# A nanobody against the helical face of Csm2

The surface this nanobody covers is built from helices and mixes charged side chains with aromatic and aliphatic patches. It belongs to Csm2, a type III-A CRISPR-associated protein from Clostridium. All structures here are computed, and their effects on binding are predicted rather than measured.

Target sequence: MKKFCKSDNDSKFKEYEEYFKKNILTLNKVDYDEFIEKGKAYSDLLKNNGLTTSMIRKIYNEILKANEAIDLKRLRPMLAYAYGRNRVKGLQSLFYTLDDVLKRLNPKTDSSEIENVKEFLEVIIAYMKFYGDRY

Starting nanobody: QVQLVESGGGLVQPGGRLRLSCAASGFTIIIAKMQWYRQSPGTERELVAAIRGVFGVTDYGDSVKGRFTISRDNAKTTVYLEMNSLKPEDTATYYCSAWYGGRDYWGRGTQVTVSS

Predicted starting complex, target first:
């Protein structure tokens, strides 16, 4: 049995998930230096818990095609399907964060929220490559 | 602060080529969406080309596909637009643009004129 409180990883997952759920859609209103530092740390945590660039790249490519909120909302079942086939903790955490964000997109939103989702993923991917792929 | 400075515009004959540069400062371009837009008098700005992210994914306007190539040099923080087989309708002011930090940034533009 682990310690009485969650492990450092479990606590950090929750911290980053809550931070990004709160801040991705309003990226232009947050302290961007803080957003980047949280992204760097979350990327390290995700990679150390099995997320690879290969795992995220397919999802990323679909998200990059999106021009409207509905395009992103339509990805939610595919993301759930991809998650159900892969029990990697890093992927689970990223999926949990993304699914919540995509659920909360306004269907009539302007392009800024969509671009913010894309920018978030770029930050994660950039720092995953910074820390190196595990394969 | 974020700055985008375009260069390389000029006068060229139809069928000619030009290379535009956009020197970026104040941010790292690898995670940004870097874009070239153009605008002729009396028209709206139109997307010419974009390059985005760690993987360098590109997109092009229909009228320039196969003739223009966007690229970047991350070490020099510079984005390029190689323009080949230039046509009179390519005459416009070309603007470098970045989406970064949830915001749009624009350069001042560089003039490209394609004429005999």
């Amino acid at each position: 049995m682990k310690k009485f409180c969650k492990s450092d990883n479990d606590s950090k997952f929750k911290e980053y998930e809550e931070y990004f759920k709160k801040n991705i859609l309003t990226l232009n209103k947050v302290d961007y230096d803080e957003f980047i530092e949280k992204g760097k740390a979350y990327s390290d945590l995700l990679k150390n818990n099995g997320l690879t660039t290969s795992m995220i790249r397919k999802i990323y490519n679909e998200i990059l095609k999106a021009n409207e909120a509905i395009d992103l909302k339509r990805l939610r079942p595919m993301l759930a399907y991809a998650y159900g086939r892969n029990r990697v903790k890093g992927l689970q955490s990223l999926f949990y964060t993304l699914d919540d964000v995509l659920k909360r997109l306004n269907p009539k939103t302007d392009s800024s929220e969509i671009e913010n989702v894309k920018e978030f993923l770029e930050v994660i991917i950039a720092y995953m490559k910074f820390y190196g792929d595990r394969y | 602060q974020v700055q985008l400075v375009e260069s390389g515009g000029g006068l060229v004959q139809p069928g000619g080529r030009l290379r535009l540069s956009c020197a970026a400062s104040g941010f790292t371009i690898i995670i940004a969406k870097m874009q070239w837009y153009r605008q002729s008098p009396g028209t709206e700005r139109e997307l010419v080309a974009a390059i985005r992210g760690v993987f360098g994914v590109t997109d092009y306007g229909d009228s320039v596909k196969g003739r223009f190539t966007i690229s970047r040099d991350n070490a020099k923080t510079t984005v390029y637009l190689e323009m080949n087989s230039l046509k009179p309708e390519d005459t416009a002011t070309y603007y470098c643009s970045a989406w970064y930090g949830g915001r749009d940034y624009w350069g001042r533009g560089t003039q490209v004129t394609v004429s005999s």

Numbering is sequential along each chain, not by an antibody scheme. In the binder's first loop, CDR1, Ile31 rests against target Glu122 and Val123. In CDR2, Arg52 pairs with target Glu115, while Val54, Phe55 and Val57 supply nonpolar contacts. CDR3 meets the target through residues 99 to 102. Each trial mutates the working design, the best so far, beginning with this one.

## Trial 1

What does V54R+G101N, in CDR2 and CDR3, do?

Result: Predicted binding is far weaker. No reliable pose emerges, so the cause is uncertain. Binder Val54 normally lies against target Ile125, Ala126 and Lys129, where a long, charged arginine may fit poorly. Asparagine might also disturb the backbone hydrogen bond from binder Gly101 to target Glu119.

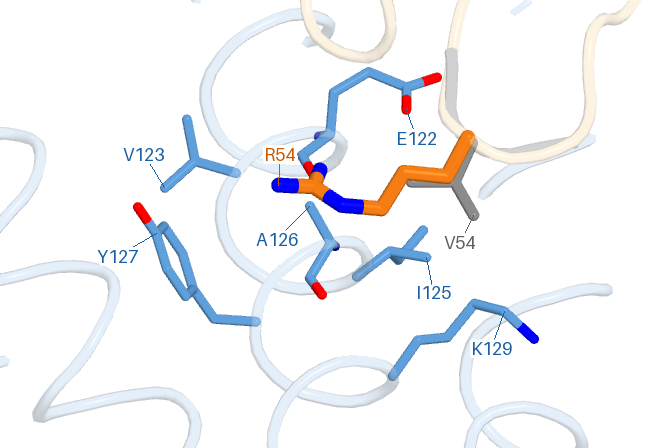
V54R laid onto the earlier pose, with the old side chain gray, the new one orange and target residues, including Ile125, Ala126 and Lys129, blue. Only one of the repeated predictions is pictured each time, with dashes for its possible hydrogen bonds; the text counts only contacts that most of the models share.

## Trial 2

How does the CDR2 pair R52M+F55S fare?

Result: It comes out far behind in the prediction. Methionine keeps arginine's contacts with target Leu64 and Lys118 but cannot form the salt bridge to Glu115. Serine hydrogen-bonds to target Glu122 and still touches Tyr60, yet leaves Thr53, Arg57 and Ile125. The new polar contacts apparently cannot repay these losses.

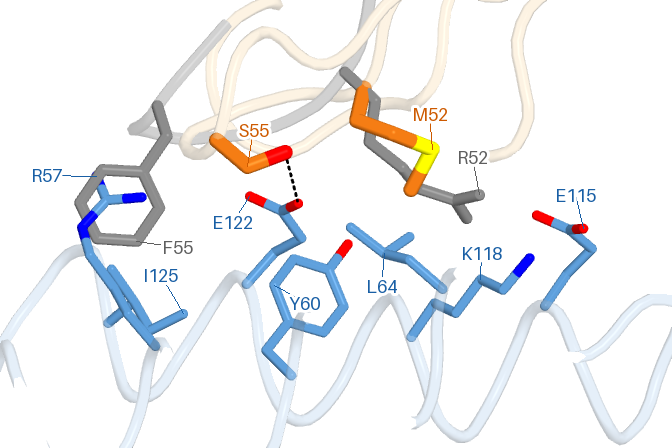
R52M+F55S beside target Tyr60, Leu64, Glu115 and Glu122.

## Trial 3

What follows from I31H+Y100S, in CDR1 and CDR3?

Result: Predicted affinity falls sharply, and the variant cannot be placed with confidence. Binder Ile31 had touched target Glu122 and Val123, and binder Tyr100 had met target Tyr32. More polar replacements plausibly weaken this packing.

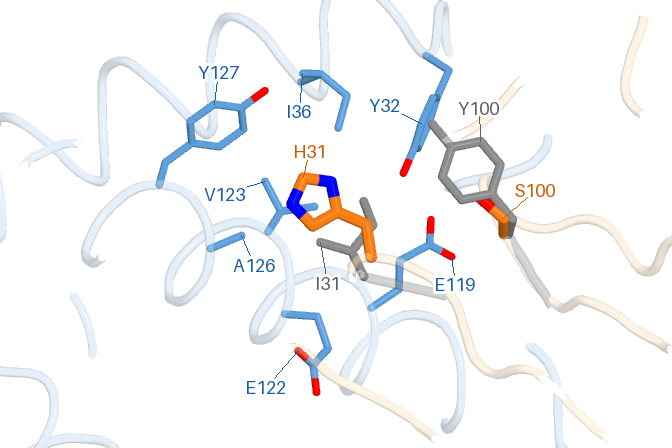
I31H+Y100S laid onto the earlier pose, near target Tyr32, Glu122 and Val123.

## Trial 4

How do the larger nonpolar side chains of I31F+G101L perform?

Result: Predicted binding is weaker. Binder Phe31 trades target Glu122 and Val123 for Ile36, Ala126 and Tyr127. Binder Leu101 keeps the backbone bond to target Glu119, adds one to Tyr32 and reaches Phe35 and Ile36. These richer contacts do not explain the decline.

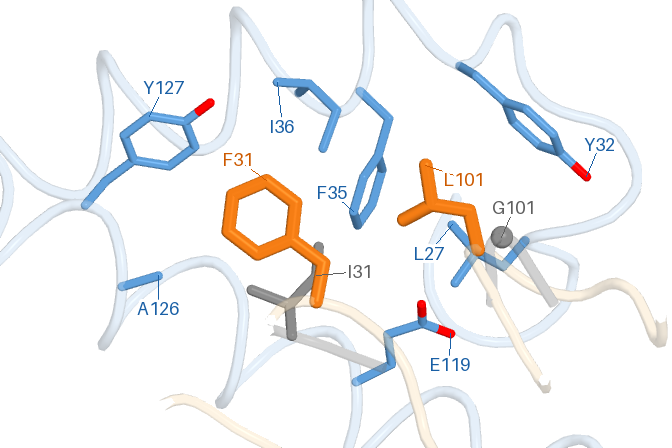
I31F+G101L among target Tyr32, Phe35, Ile36 and Tyr127.

## Trial 5

What happens with I31T+R52I, in CDR1 and CDR2?

Result: The prediction puts this variant far behind, with no dependable pose. Isoleucine cannot reproduce the salt bridge to target Glu115, and threonine offers target Val123 less nonpolar surface. Either could contribute.

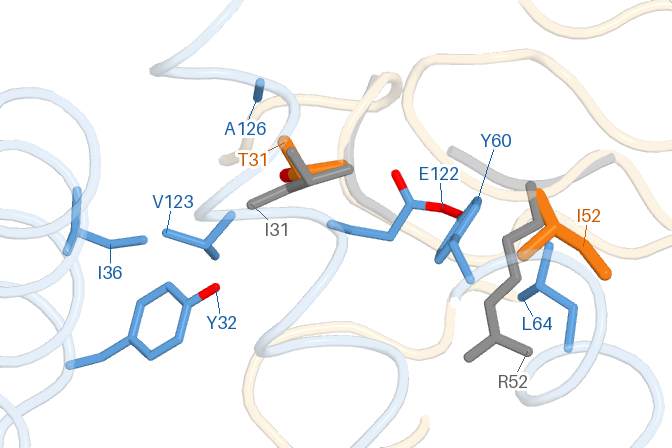
I31T+R52I laid onto the earlier pose, near target Leu64, Glu122 and Val123.

## Trial 6

What does the CDR3 pair W99R+D104N do?

Result: Predicted affinity rises, and this becomes the working design. Where tryptophan leaned on target Ser112 and Glu115, arginine hydrogen-bonds to Asn116 and to both the backbone and side chain of Ser112. Binder residue 104 has no lasting target contact before or after. Both mutations make the loop more positive, which may suit the nearby target glutamates, but their contributions are not separated.

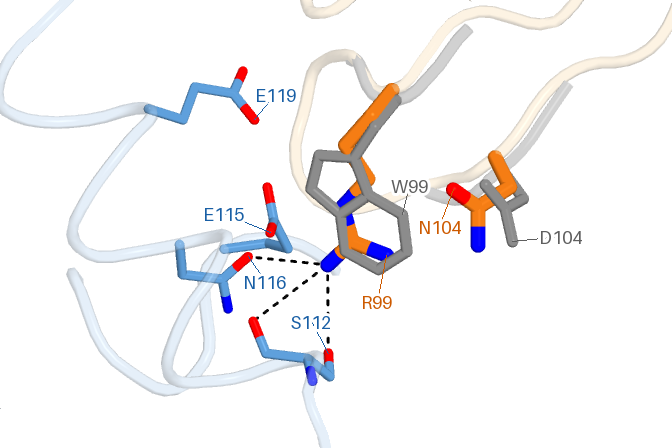
W99R+D104N with target Ser112, Glu115, Asn116 and Glu119.

## Trial 7

How does G56A+V57I, a small enlargement within CDR2, compare?

Result: Predicted binding is about the same, and neither mutation is kept. Binder Ile57 touches target Leu64 as valine did, while binder residue 56 still has no steady partner.

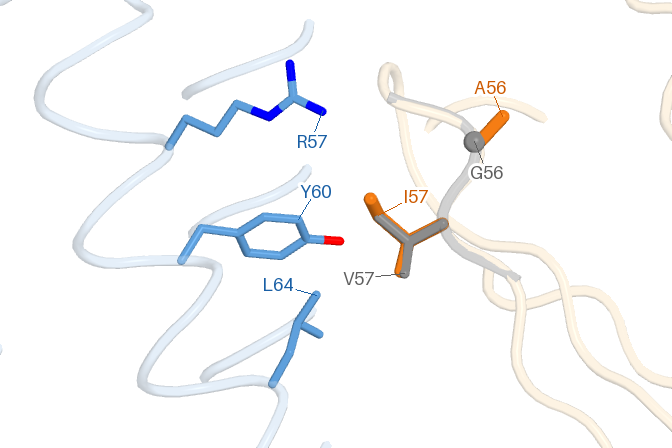
G56A+V57I near target Arg57, Tyr60 and Leu64.

## Trial 8

What is the effect of F55L+G102H, in CDR2 and CDR3?

Result: Predicted affinity falls steeply. Leucine retains target Arg57 and Tyr60 but misses Ile125. Histidine meets target Leu27 and Asn28, giving up glycine's backbone bond to Glu119. Binder Arg99 and Arg103 also lose hydrogen bonds, to target Ser112 and Asn28 respectively, suggesting that CDR3 shifts.

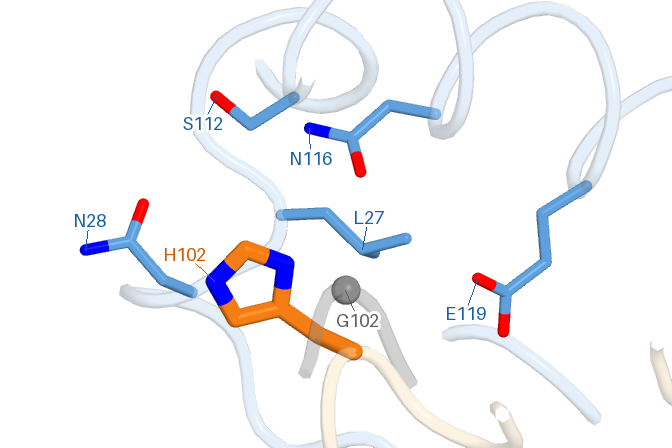
G102H near target Leu27, Asn28 and Glu119.

## Trial 9

Where does V54S+R103P, in the same two loops, place the design?

Result: It comes out behind in the prediction. Serine keeps target Lys129 but loses Ile125, Ala126 and the backbone bond to Glu122. Proline removes arginine's bond to the backbone of target Asn28. Binder Arg99 and Gly102 lose their bonds to target Ser112 and Glu119, perhaps because proline reshapes CDR3.

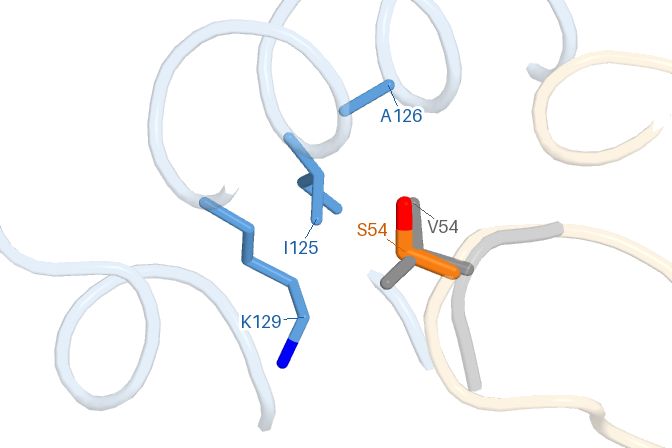
V54S beside target Ile125, Ala126 and Lys129.

## Trial 10

How does the CDR1 pair T28I+I30V fare?

Result: Predicted binding is stronger, so both mutations join the working design. Neither position had a steady target contact; now binder Ile28 grazes target Tyr127 and binder Val30 brushes target Ala126. A better nonpolar fit at the rim is possible, though such light contacts explain little.

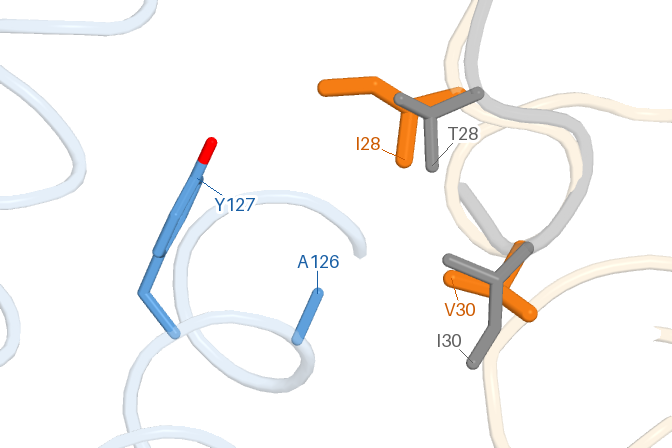
T28I+I30V beside target Ala126 and Tyr127.

## Trial 11

What happens with I28P+R99W, which puts proline in CDR1 and returns tryptophan to CDR3?

Result: Predicted affinity falls a long way. Tryptophan rests on target Ser112 and Glu115 without arginine's hydrogen bonds to Ser112 and Asn116. Proline loses the light touch on target Tyr127, and binder Phe55 leaves target Thr53. This fits a useful role for binder Arg99, although proline may share the blame.

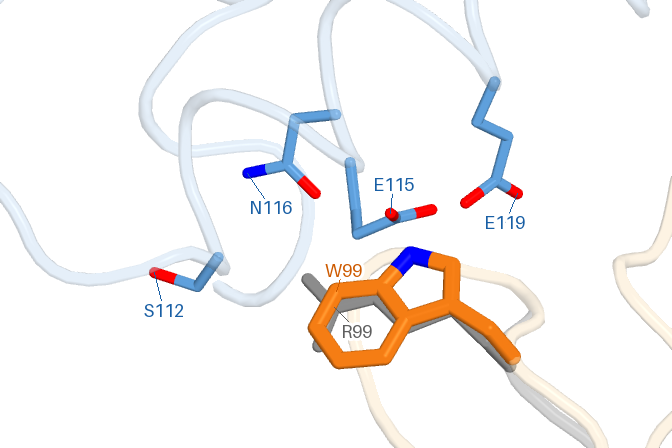
R99W near target Ser112, Glu115 and Asn116.

## Trial 12

What does G53N+V57L do in CDR2?

Result: Predicted binding is much weaker. Glycine only skimmed target Tyr60 and Glu122; asparagine presses on both and hydrogen-bonds to Tyr60. However, binder Phe55 loses target Thr53 and Tyr60, binder Lys33 loses its salt bridge to target Glu115, and leucine scarcely reaches target Leu64. The new contacts may displace more useful ones.

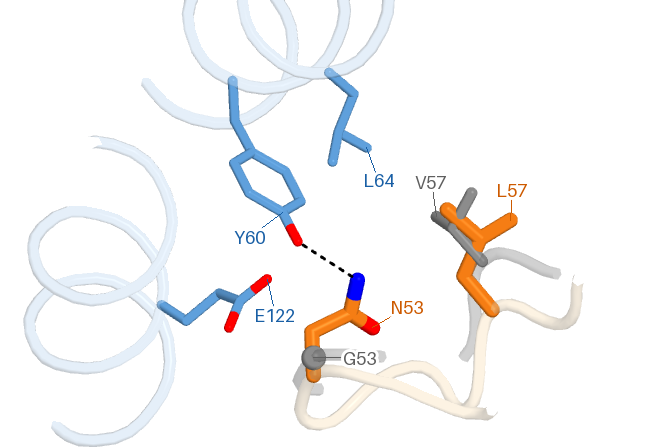
G53N+V57L with target Tyr60, Leu64 and Glu122.

## Trial 13

How does G53S+G101K, replacing glycines in CDR2 and CDR3, compare?

Result: It comes out behind the working design in the prediction. Serine settles against target Tyr60 and Glu122, while lysine adds target Tyr32 and keeps the backbone bond to Glu119. Binder Lys33 and Arg99 both lose contact with target Glu115, which may outweigh the gains.

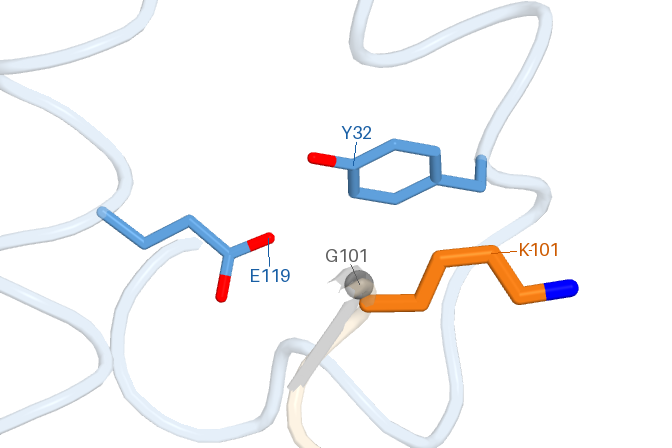
G101K beside target Tyr32 and Glu119.

## Trial 14

What about G53M+G101R at those same positions?

Result: Predicted affinity falls. Methionine finds no stable target contact, while arginine meets target Tyr32 and preserves the backbone bond to Glu119. CDR1 gains contacts, but binder Val54 swaps target Lys129 for Tyr60, and binder Arg99 leaves target Glu115. The added bulk seems to reseat the binder less favorably.

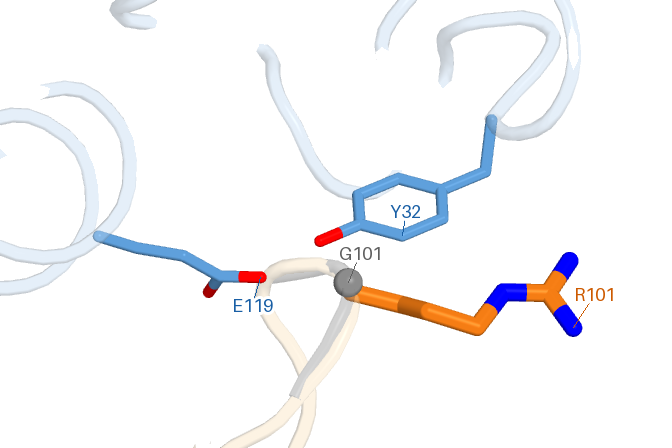
G101R beside target Tyr32 and Glu119.

## Trial 15

What follows from F55Q+G101H, in CDR2 and CDR3?

Result: Predicted binding is far weaker. Glutamine holds none of phenylalanine's contacts with target Thr53, Arg57, Tyr60 and Ile125. Histidine keeps the backbone bond to target Glu119, touches Tyr32 and hydrogen-bonds to the backbone of target Val30. Losing the phenyl ring is a likely cause, though not an isolated one.

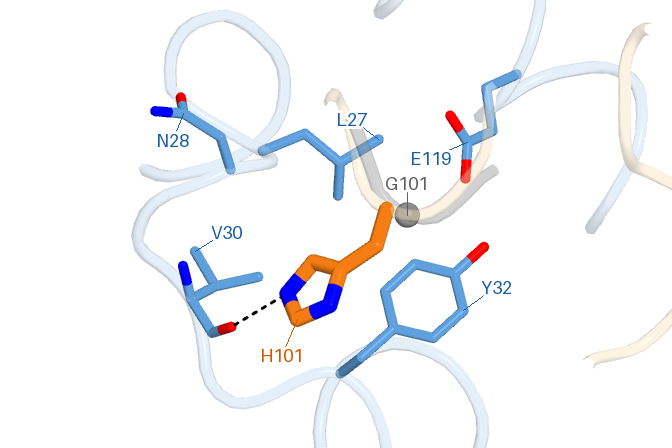
G101H near target Val30, Tyr32 and Glu119.

## What this target wants

The best design carries T28I+I30V+W99R+D104N. It comes out far ahead of the start in the prediction, with a confidently modelled interface.

Final sequence: QVQLVESGGGLVQPGGRLRLSCAASGFIIVIAKMQWYRQSPGTERELVAAIRGVFGVTDYGDSVKGRFTISRDNAKTTVYLEMNSLKPEDTATYYCSARYGGRNYWGRGTQVTVSS

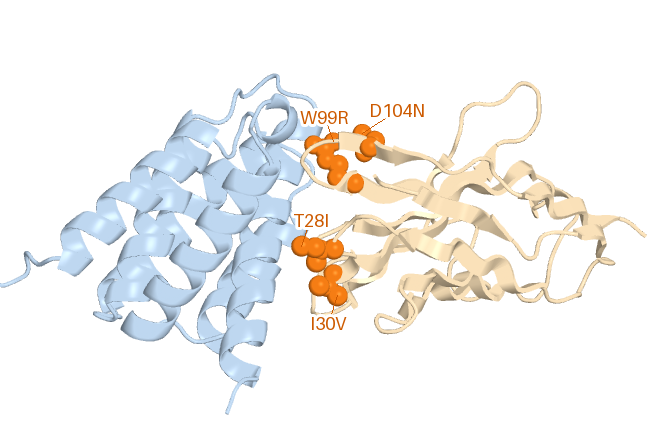
The final complex, with the target pale blue, the binder pale orange and side chains that differ from the start as orange spheres.

Because mutations came in pairs, preferences at single positions are inferences. The predictions favor nonpolar packing: aromatic Phe55 against target Thr53, Arg57, Tyr60 and Ile125, compact Val54 against target Ala126 and Lys129, Ile31 beside target Val123, and Tyr100 on target Tyr32. Valine or isoleucine serves at binder position 57, and aliphatic residues suit 28 and 30.

They also favor positive, hydrogen-bonding side chains around this packing. Binder Lys33 and Arg52 pair with target Glu115, and Arg52 also with target Glu122. Binder Arg99 bonds to target Ser112 and Asn116, and binder Arg103 to the backbone of target Asn28.

Glycine is favored at binder positions 53, 101 and 102, the latter two bonding to target Glu119 through their backbones. The predictions argue against enlarging these glycines, making the nonpolar anchors polar, or adding contacts at the expense of the existing ones to target Glu115 and Glu119.